User: The target is ribosomal silencing factor RsfS from Eubacteriales: MVDKKILDLATQIAGILEEKKAQDVRIFRVADRTVIADYFVIATGTSSTHVKALTDEVEFKLGEEGKYPTHSEGYDHAGWIVLDYDSILVHVFQKDSREFFKLEKLWADAEEIKSHMDAKKEGNGK

The starting nanobody, numbered sequentially, is: DVQLVESGGGLVQPGGSLRLSCAASESDFSRYIMAWYRQGPGEQRELVAVIILKRLAIYADSVKGRFTISRDNAKNMVYLLMSNLRPEDTAVYYCNRATNGPWGQGTQVTVSS

Expert: Nothing here is measured; every structure and every effect on binding is a model's prediction.

User: After editing the binder's aspartate 28 to isoleucine, how does binding compare with the parent sequence?

Expert: It is predicted to be worse. Neither side chain at this CDR1 position steadily contacts the target, yet the binder's Ser30, Tyr37 and Arg55 lose their respective contacts with the target's His71, Phe100 and Asp84. The effect appears indirect, and the edit is dropped.

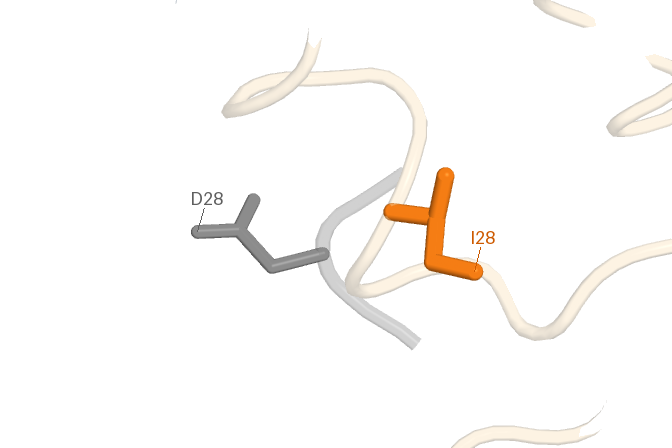
Aspartate 28 to isoleucine, with the old side chain gray and the new one orange; target residues, otherwise blue, are too distant to appear. Throughout, dashed lines are the polar contacts of just the one model drawn; the description keeps to bonds found in a majority of the models.

User: Does a variant with isoleucine 52 to arginine, leucine 53 to tryptophan, arginine 55 to aspartate and leucine 56 to tyrosine strengthen or weaken binding?

Expert: It is predicted to weaken it greatly, and cannot be placed reliably. In the parent sequence, these CDR2 residues cover hydrophobic target side chains, including Ile36, Phe40, Trp80 and Val82, while Arg55 forms a salt bridge with the target's Asp84. Added charge and bulk may suit that surface poorly, but no edit can be singled out.

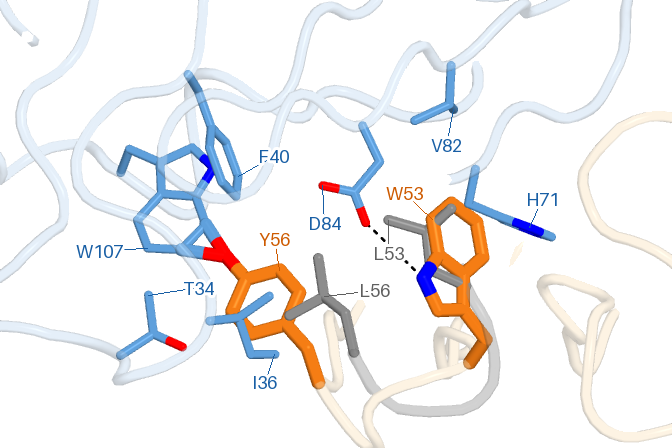
Leucine 53 to tryptophan and leucine 56 to tyrosine, with the target's Ile36, Phe40, His71 and Val82.

User: What happens to complex formation with arginine 31 to valine, isoleucine 33 to phenylalanine, isoleucine 51 to tyrosine and isoleucine 52 to serine?

Expert: It is predicted to be strongly disfavoured, with no dependable arrangement. The binder's Ile33 and Ile52 originally flank the target's Trp80, Arg31 shares a backbone hydrogen bond with its Gly74, and Ile51 only grazes its Glu73. Disturbing the fit around Trp80 is one possible cause.

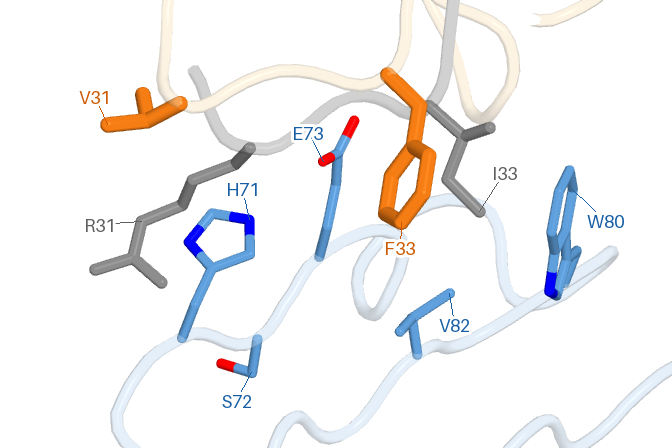
Isoleucine 33 to phenylalanine and arginine 31 to valine, with the target's His71, Glu73, Trp80 and Val82.

User: Is alanine 98 to phenylalanine expected to keep, gain or lose binding?

Expert: It is predicted to lose binding, and its placement is uncertain. The binder's Ala98, in CDR3, rests against the target's Phe101, where a rigid aromatic ring may be hard to accommodate.

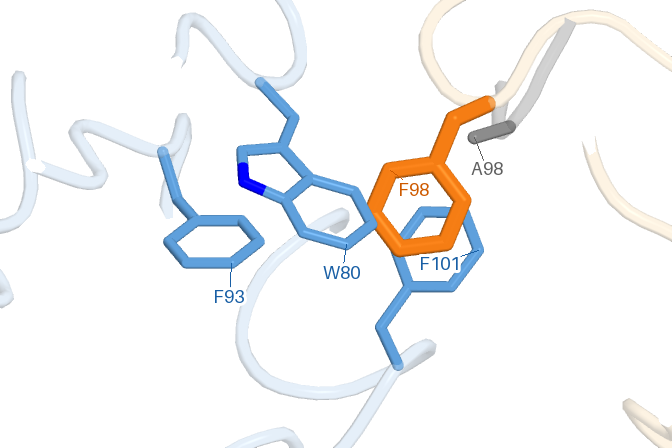
Alanine 98 to phenylalanine, laid onto the parent sequence's pose, with the target's Trp80, Phe93 and Phe101.

User: Do tyrosine 32 to tryptophan, isoleucine 33 to threonine, valine 50 to threonine and leucine 53 to tyrosine improve or spoil binding?

Expert: Together they spoil predicted binding badly, leaving no trustworthy pose. The binder's Tyr32 was peripheral, Leu53 lay across the target's strands, and Ile33 and Val50 met its Trp80. Threonines may make poorer partners for that ring, though the edits cannot be separated.

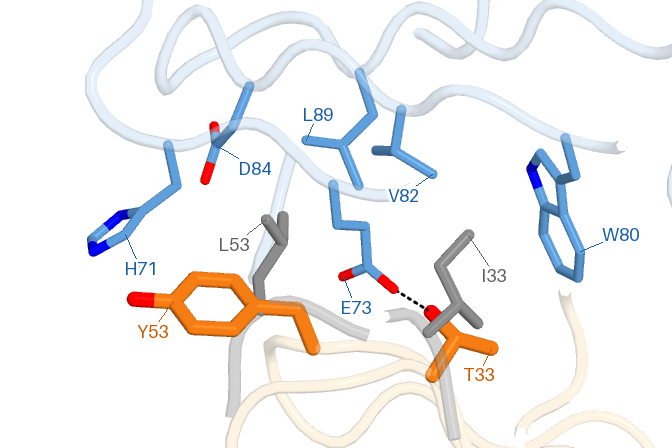
Leucine 53 to tyrosine and isoleucine 33 to threonine, with the target's His71, Glu73, Trp80 and Val82.

User: How does tyrosine 32 to aspartate compare with the parent sequence?

Expert: It is predicted to bind comparably. Tyrosine brushes the target's Glu73 and Asp76, and aspartate brushes Glu73, Gly74 and His77, so little seems to be at stake. The parent sequence stays.

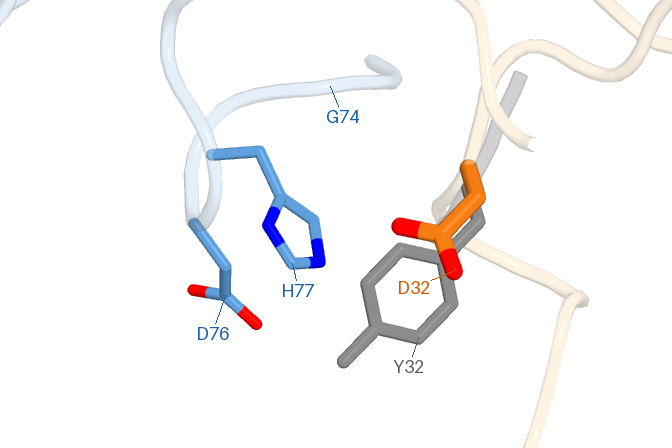
Tyrosine 32 to aspartate, with the target's Gly74, Asp76 and His77.

User: Do arginine 31 to lysine, isoleucine 33 to leucine, leucine 53 to phenylalanine and isoleucine 58 to leucine strengthen or weaken binding?

Expert: They are predicted to weaken it. The binder shifts, and its Ser30 and residue 31 lose their hydrogen bonds to the target's His71 and Gly74. Leu33 trades the target's Glu73 and Trp80 for Val82, Phe53 loses the backbone bond to Glu73, and Leu58 lets go of the target's Leu103. Even conservative edits can apparently add up to a different fit.

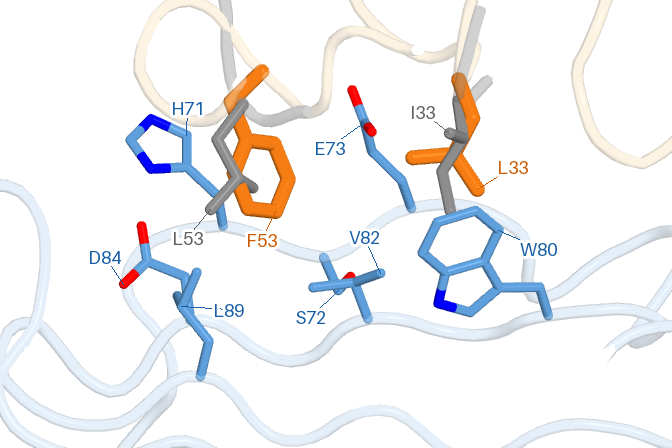
Leucine 53 to phenylalanine and isoleucine 33 to leucine, with the target's His71, Glu73, Trp80 and Val82.

User: How does isoleucine 51 to histidine affect complex formation?

Expert: It is predicted to be disfavoured. Both side chains only skim the target's Glu73, but the binder's neighbouring Ile52 loses contact with the target's Val82. Ile51 may help hold CDR2 in shape.

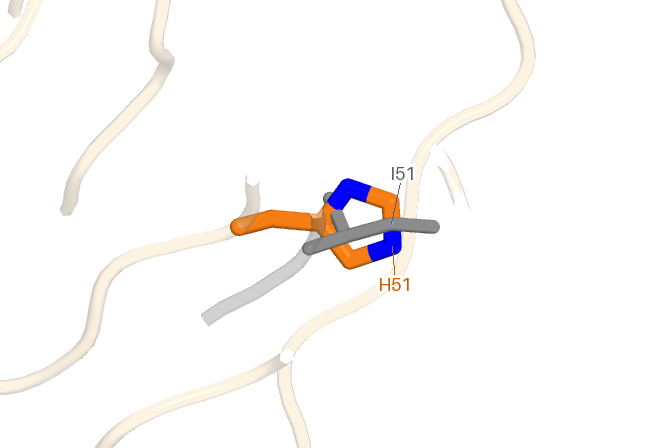
Isoleucine 51 to histidine, with no target residue near enough to draw.

User: Would arginine 31 to asparagine, leucine 53 to tyrosine, arginine 55 to glycine and threonine 99 to phenylalanine keep, gain or lose binding?

Expert: A large gain is predicted, and this variant becomes the parent sequence. Thr99 met only the target's His77, whereas Phe99 also reaches Gly79, Trp80, Ser97 and Phe101, plausibly burying more aromatic surface. The binder's Asn31 and Tyr53 preserve backbone bonds to the target's Gly74 and Glu73, though Tyr53 covers less than leucine did. Gly55 gives up the salt bridge, while the binder's Lys54 moves against the target's Ile36 and Asp84. The binder's Tyr37 and Ala98 lose their contacts. Credit belongs to the combination.

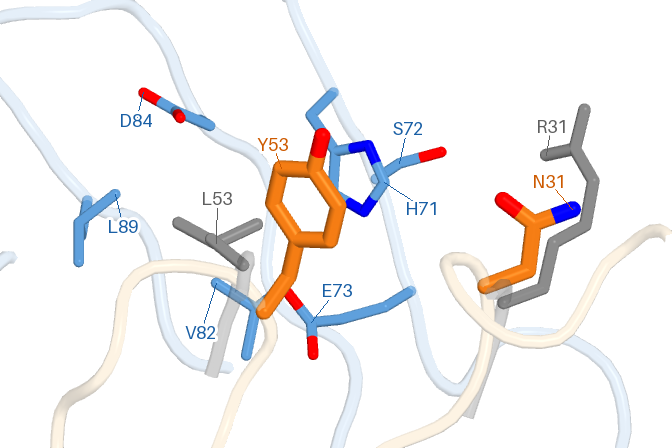
Leucine 53 to tyrosine and arginine 31 to asparagine, with the target's His71, Glu73 and Asp84.

User: Do asparagine 31 to lysine, tyrosine 53 to arginine, glycine 55 to histidine and isoleucine 58 to valine improve or spoil binding?

Expert: They are predicted to spoil it severely. The binder moves, Arg53 forming a salt bridge with the target's Asp84, Lys31 bonding to its Thr70 and His55 meeting its Val35. However, Val58 loses the target's Trp80, Phe101 and Leu103, and the binder's Leu47 and Val50 leave the target's Phe100 and Phe101, respectively. New polar contacts apparently cannot replace that hydrophobic cover.

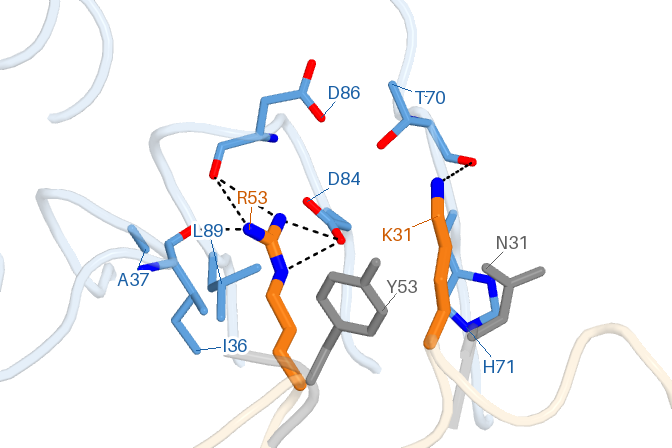
Tyrosine 53 to arginine and asparagine 31 to lysine, with the old binder laid onto the new pose, near the target's Thr70, His71 and Asp84.

User: How does a variant with asparagine 31 to leucine, tyrosine 32 to methionine, isoleucine 33 to methionine and leucine 56 to valine compare?

Expert: It is predicted to bind far worse. Met32 stays peripheral and Met33 keeps isoleucine's partners, but the binder's Ser30 and residue 31 lose their bonds to the target's His71 and Gly74. The shorter Val56 exchanges the target's Trp107 for Ile36. Either change could contribute.

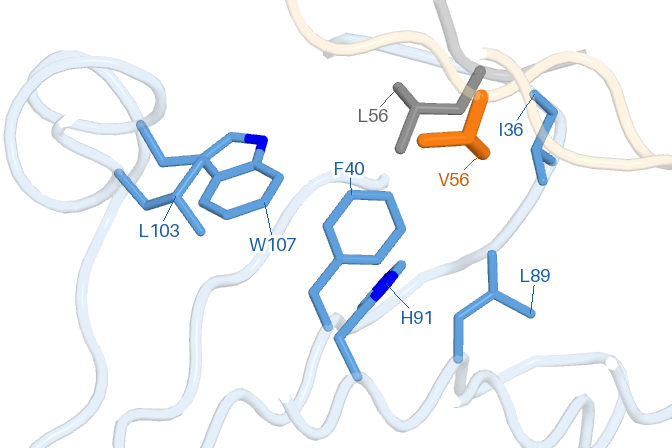
Leucine 56 to valine, with the target's Ile36, Phe40 and Trp107.

User: Does isoleucine 33 to valine strengthen or weaken binding?

Expert: It is predicted to weaken it. Valine still meets the target's Glu73 and Trp80, but with one carbon fewer it probably fills the space less snugly.

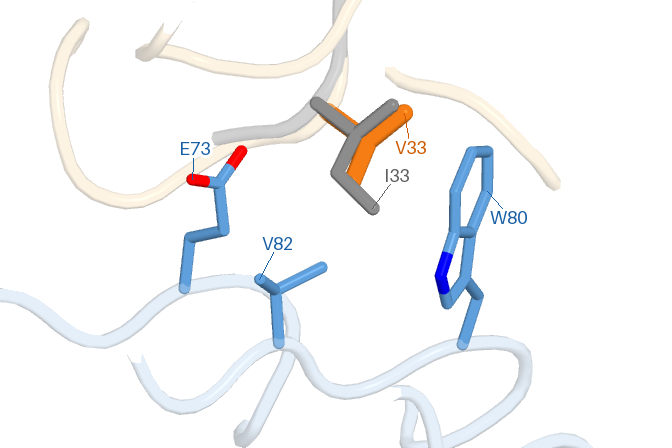
Isoleucine 33 to valine, with the target's Glu73, Trp80 and Val82.

User: What does alanine 98 to leucine do to complex formation?

Expert: It is predicted to be favoured, and the edit joins the parent sequence. Alanine no longer had a steady partner, whereas leucine reaches the target's Trp80 and Phe101. Its flexible chain may fit where phenylalanine struggled, although that was in a different parent sequence. The binder's Tyr32 also gains a hydrogen bond to the target's Asp76, and Leu56 takes over the target's Leu106 from Ile58.

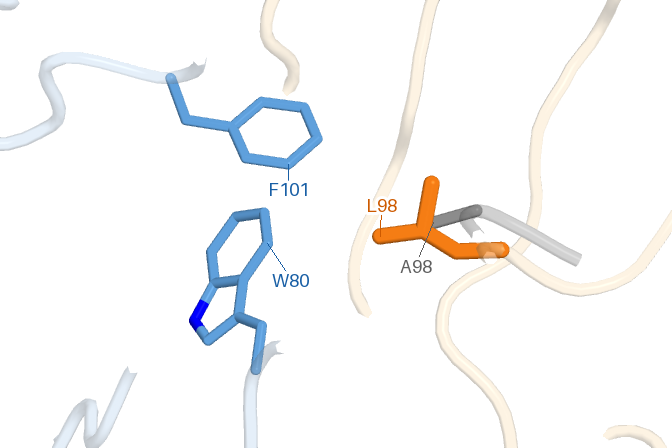
Alanine 98 to leucine, with the target's Trp80 and Phe101.

User: Would tyrosine 53 to valine keep, gain or lose binding?

Expert: A large loss is predicted. Valine retains contact with the target's His71 and the backbone bond to Glu73, while the binder's Tyr32 and Leu56 lose the target's Asp76 and Leu106, respectively. The smaller side chain may cover His71 poorly, but the contacts do not explain so large a drop.

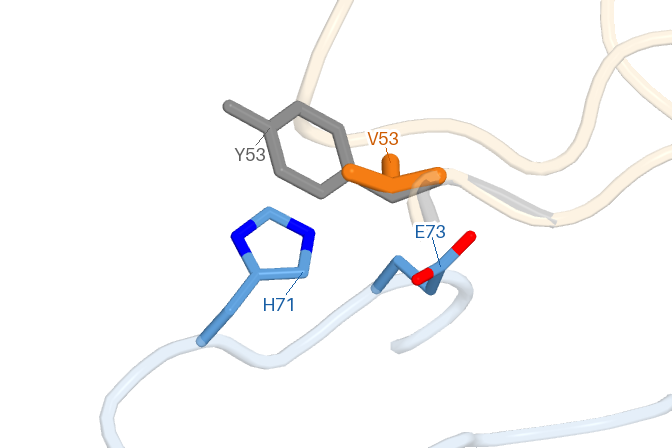
Tyrosine 53 to valine, with the target's His71 and Glu73.

User: Does isoleucine 33 to arginine improve or spoil binding?

Expert: It is predicted to spoil it greatly. Arginine keeps the target's Glu73 and Trp80 and adds a hydrogen bond to the Trp80 backbone. However, the binder's Ser30, Asn31 and Tyr32 lose their bonds to the target's His71, Gly74 and Asp76, suggesting that the long, charged side chain displaces CDR1.

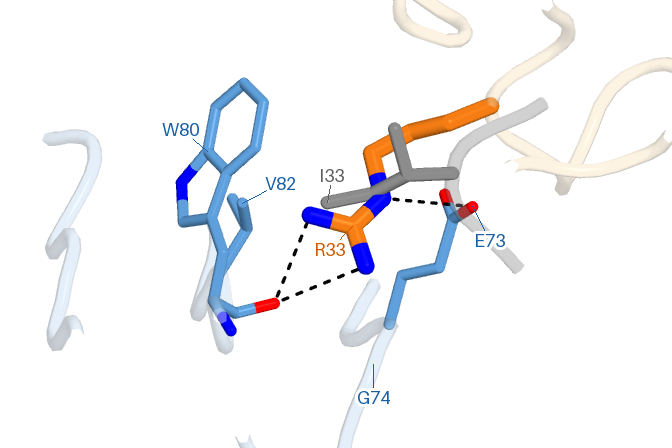
Isoleucine 33 to arginine, with the target's Glu73, Gly74 and Trp80.

User: How does asparagine 100 to glutamine compare with the parent sequence?

Expert: Predicted binding is about the same, so the edit is not kept. The longer CDR3 side chain sits more firmly against the target's His77, while the binder's Tyr32 loses its bond to the target's Asp76, perhaps an even trade.

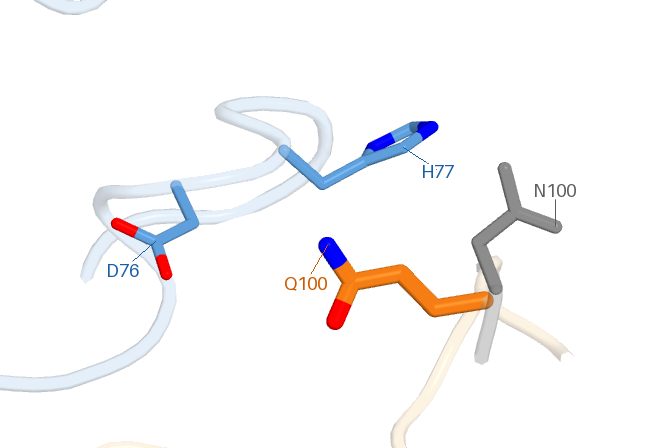
Asparagine 100 to glutamine, with the target's Asp76 and His77.

User: Which design is best overall, and what does this target want?

Expert: The best carries arginine 31 to asparagine, leucine 53 to tyrosine, arginine 55 to glycine, alanine 98 to leucine and threonine 99 to phenylalanine. It has a confidently modelled interface and is predicted to bind far better than the start.

Its sequence is: DVQLVESGGGLVQPGGSLRLSCAASESDFSNYIMAWYRQGPGEQRELVAVIIYKGLAIYADSVKGRFTISRDNAKNMVYLLMSNLRPEDTAVYYCNRLFNGPWGQGTQVTVSS

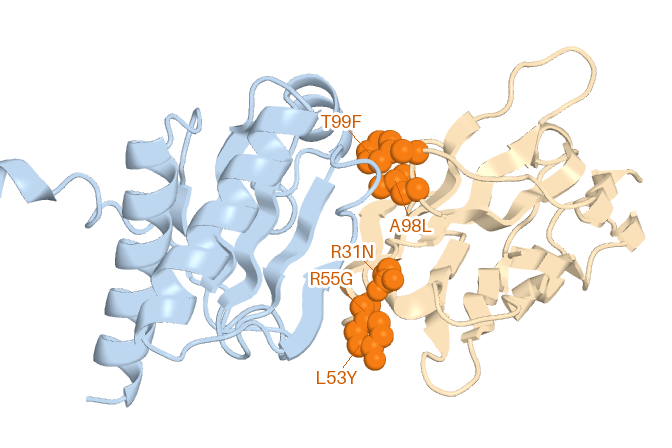
The final complex, with the target pale blue, the binder pale orange and side chains that differ from the start as orange spheres.

The predictions favour close hydrophobic cover of the target's Trp80 and Phe101, supplied by the binder's Ile33, Leu47, Val50, Ile52, Ile58, Leu98 and Phe99. Position 33 does best with isoleucine, and 98 with a medium aliphatic chain. The binder's Leu56 extends that cover to the target's Ile36, Phe40, Leu106 and Trp107.

They also favour preserving backbone hydrogen bonds from binder residues 30, 31 and 53 to the target's His71, Gly74 and Glu73, with tyrosine rather than valine at 53 and the binder's Lys54 paired with the target's Asp84. Binder positions 32 and 100 tolerate the polar replacements tried singly. The predictions argue against shrinking or charging position 33, placing phenylalanine at 98, trading hydrophobic cover for salt bridges, and assuming that residues with little target contact, such as the binder's Asp28 and Ile51, are free to change.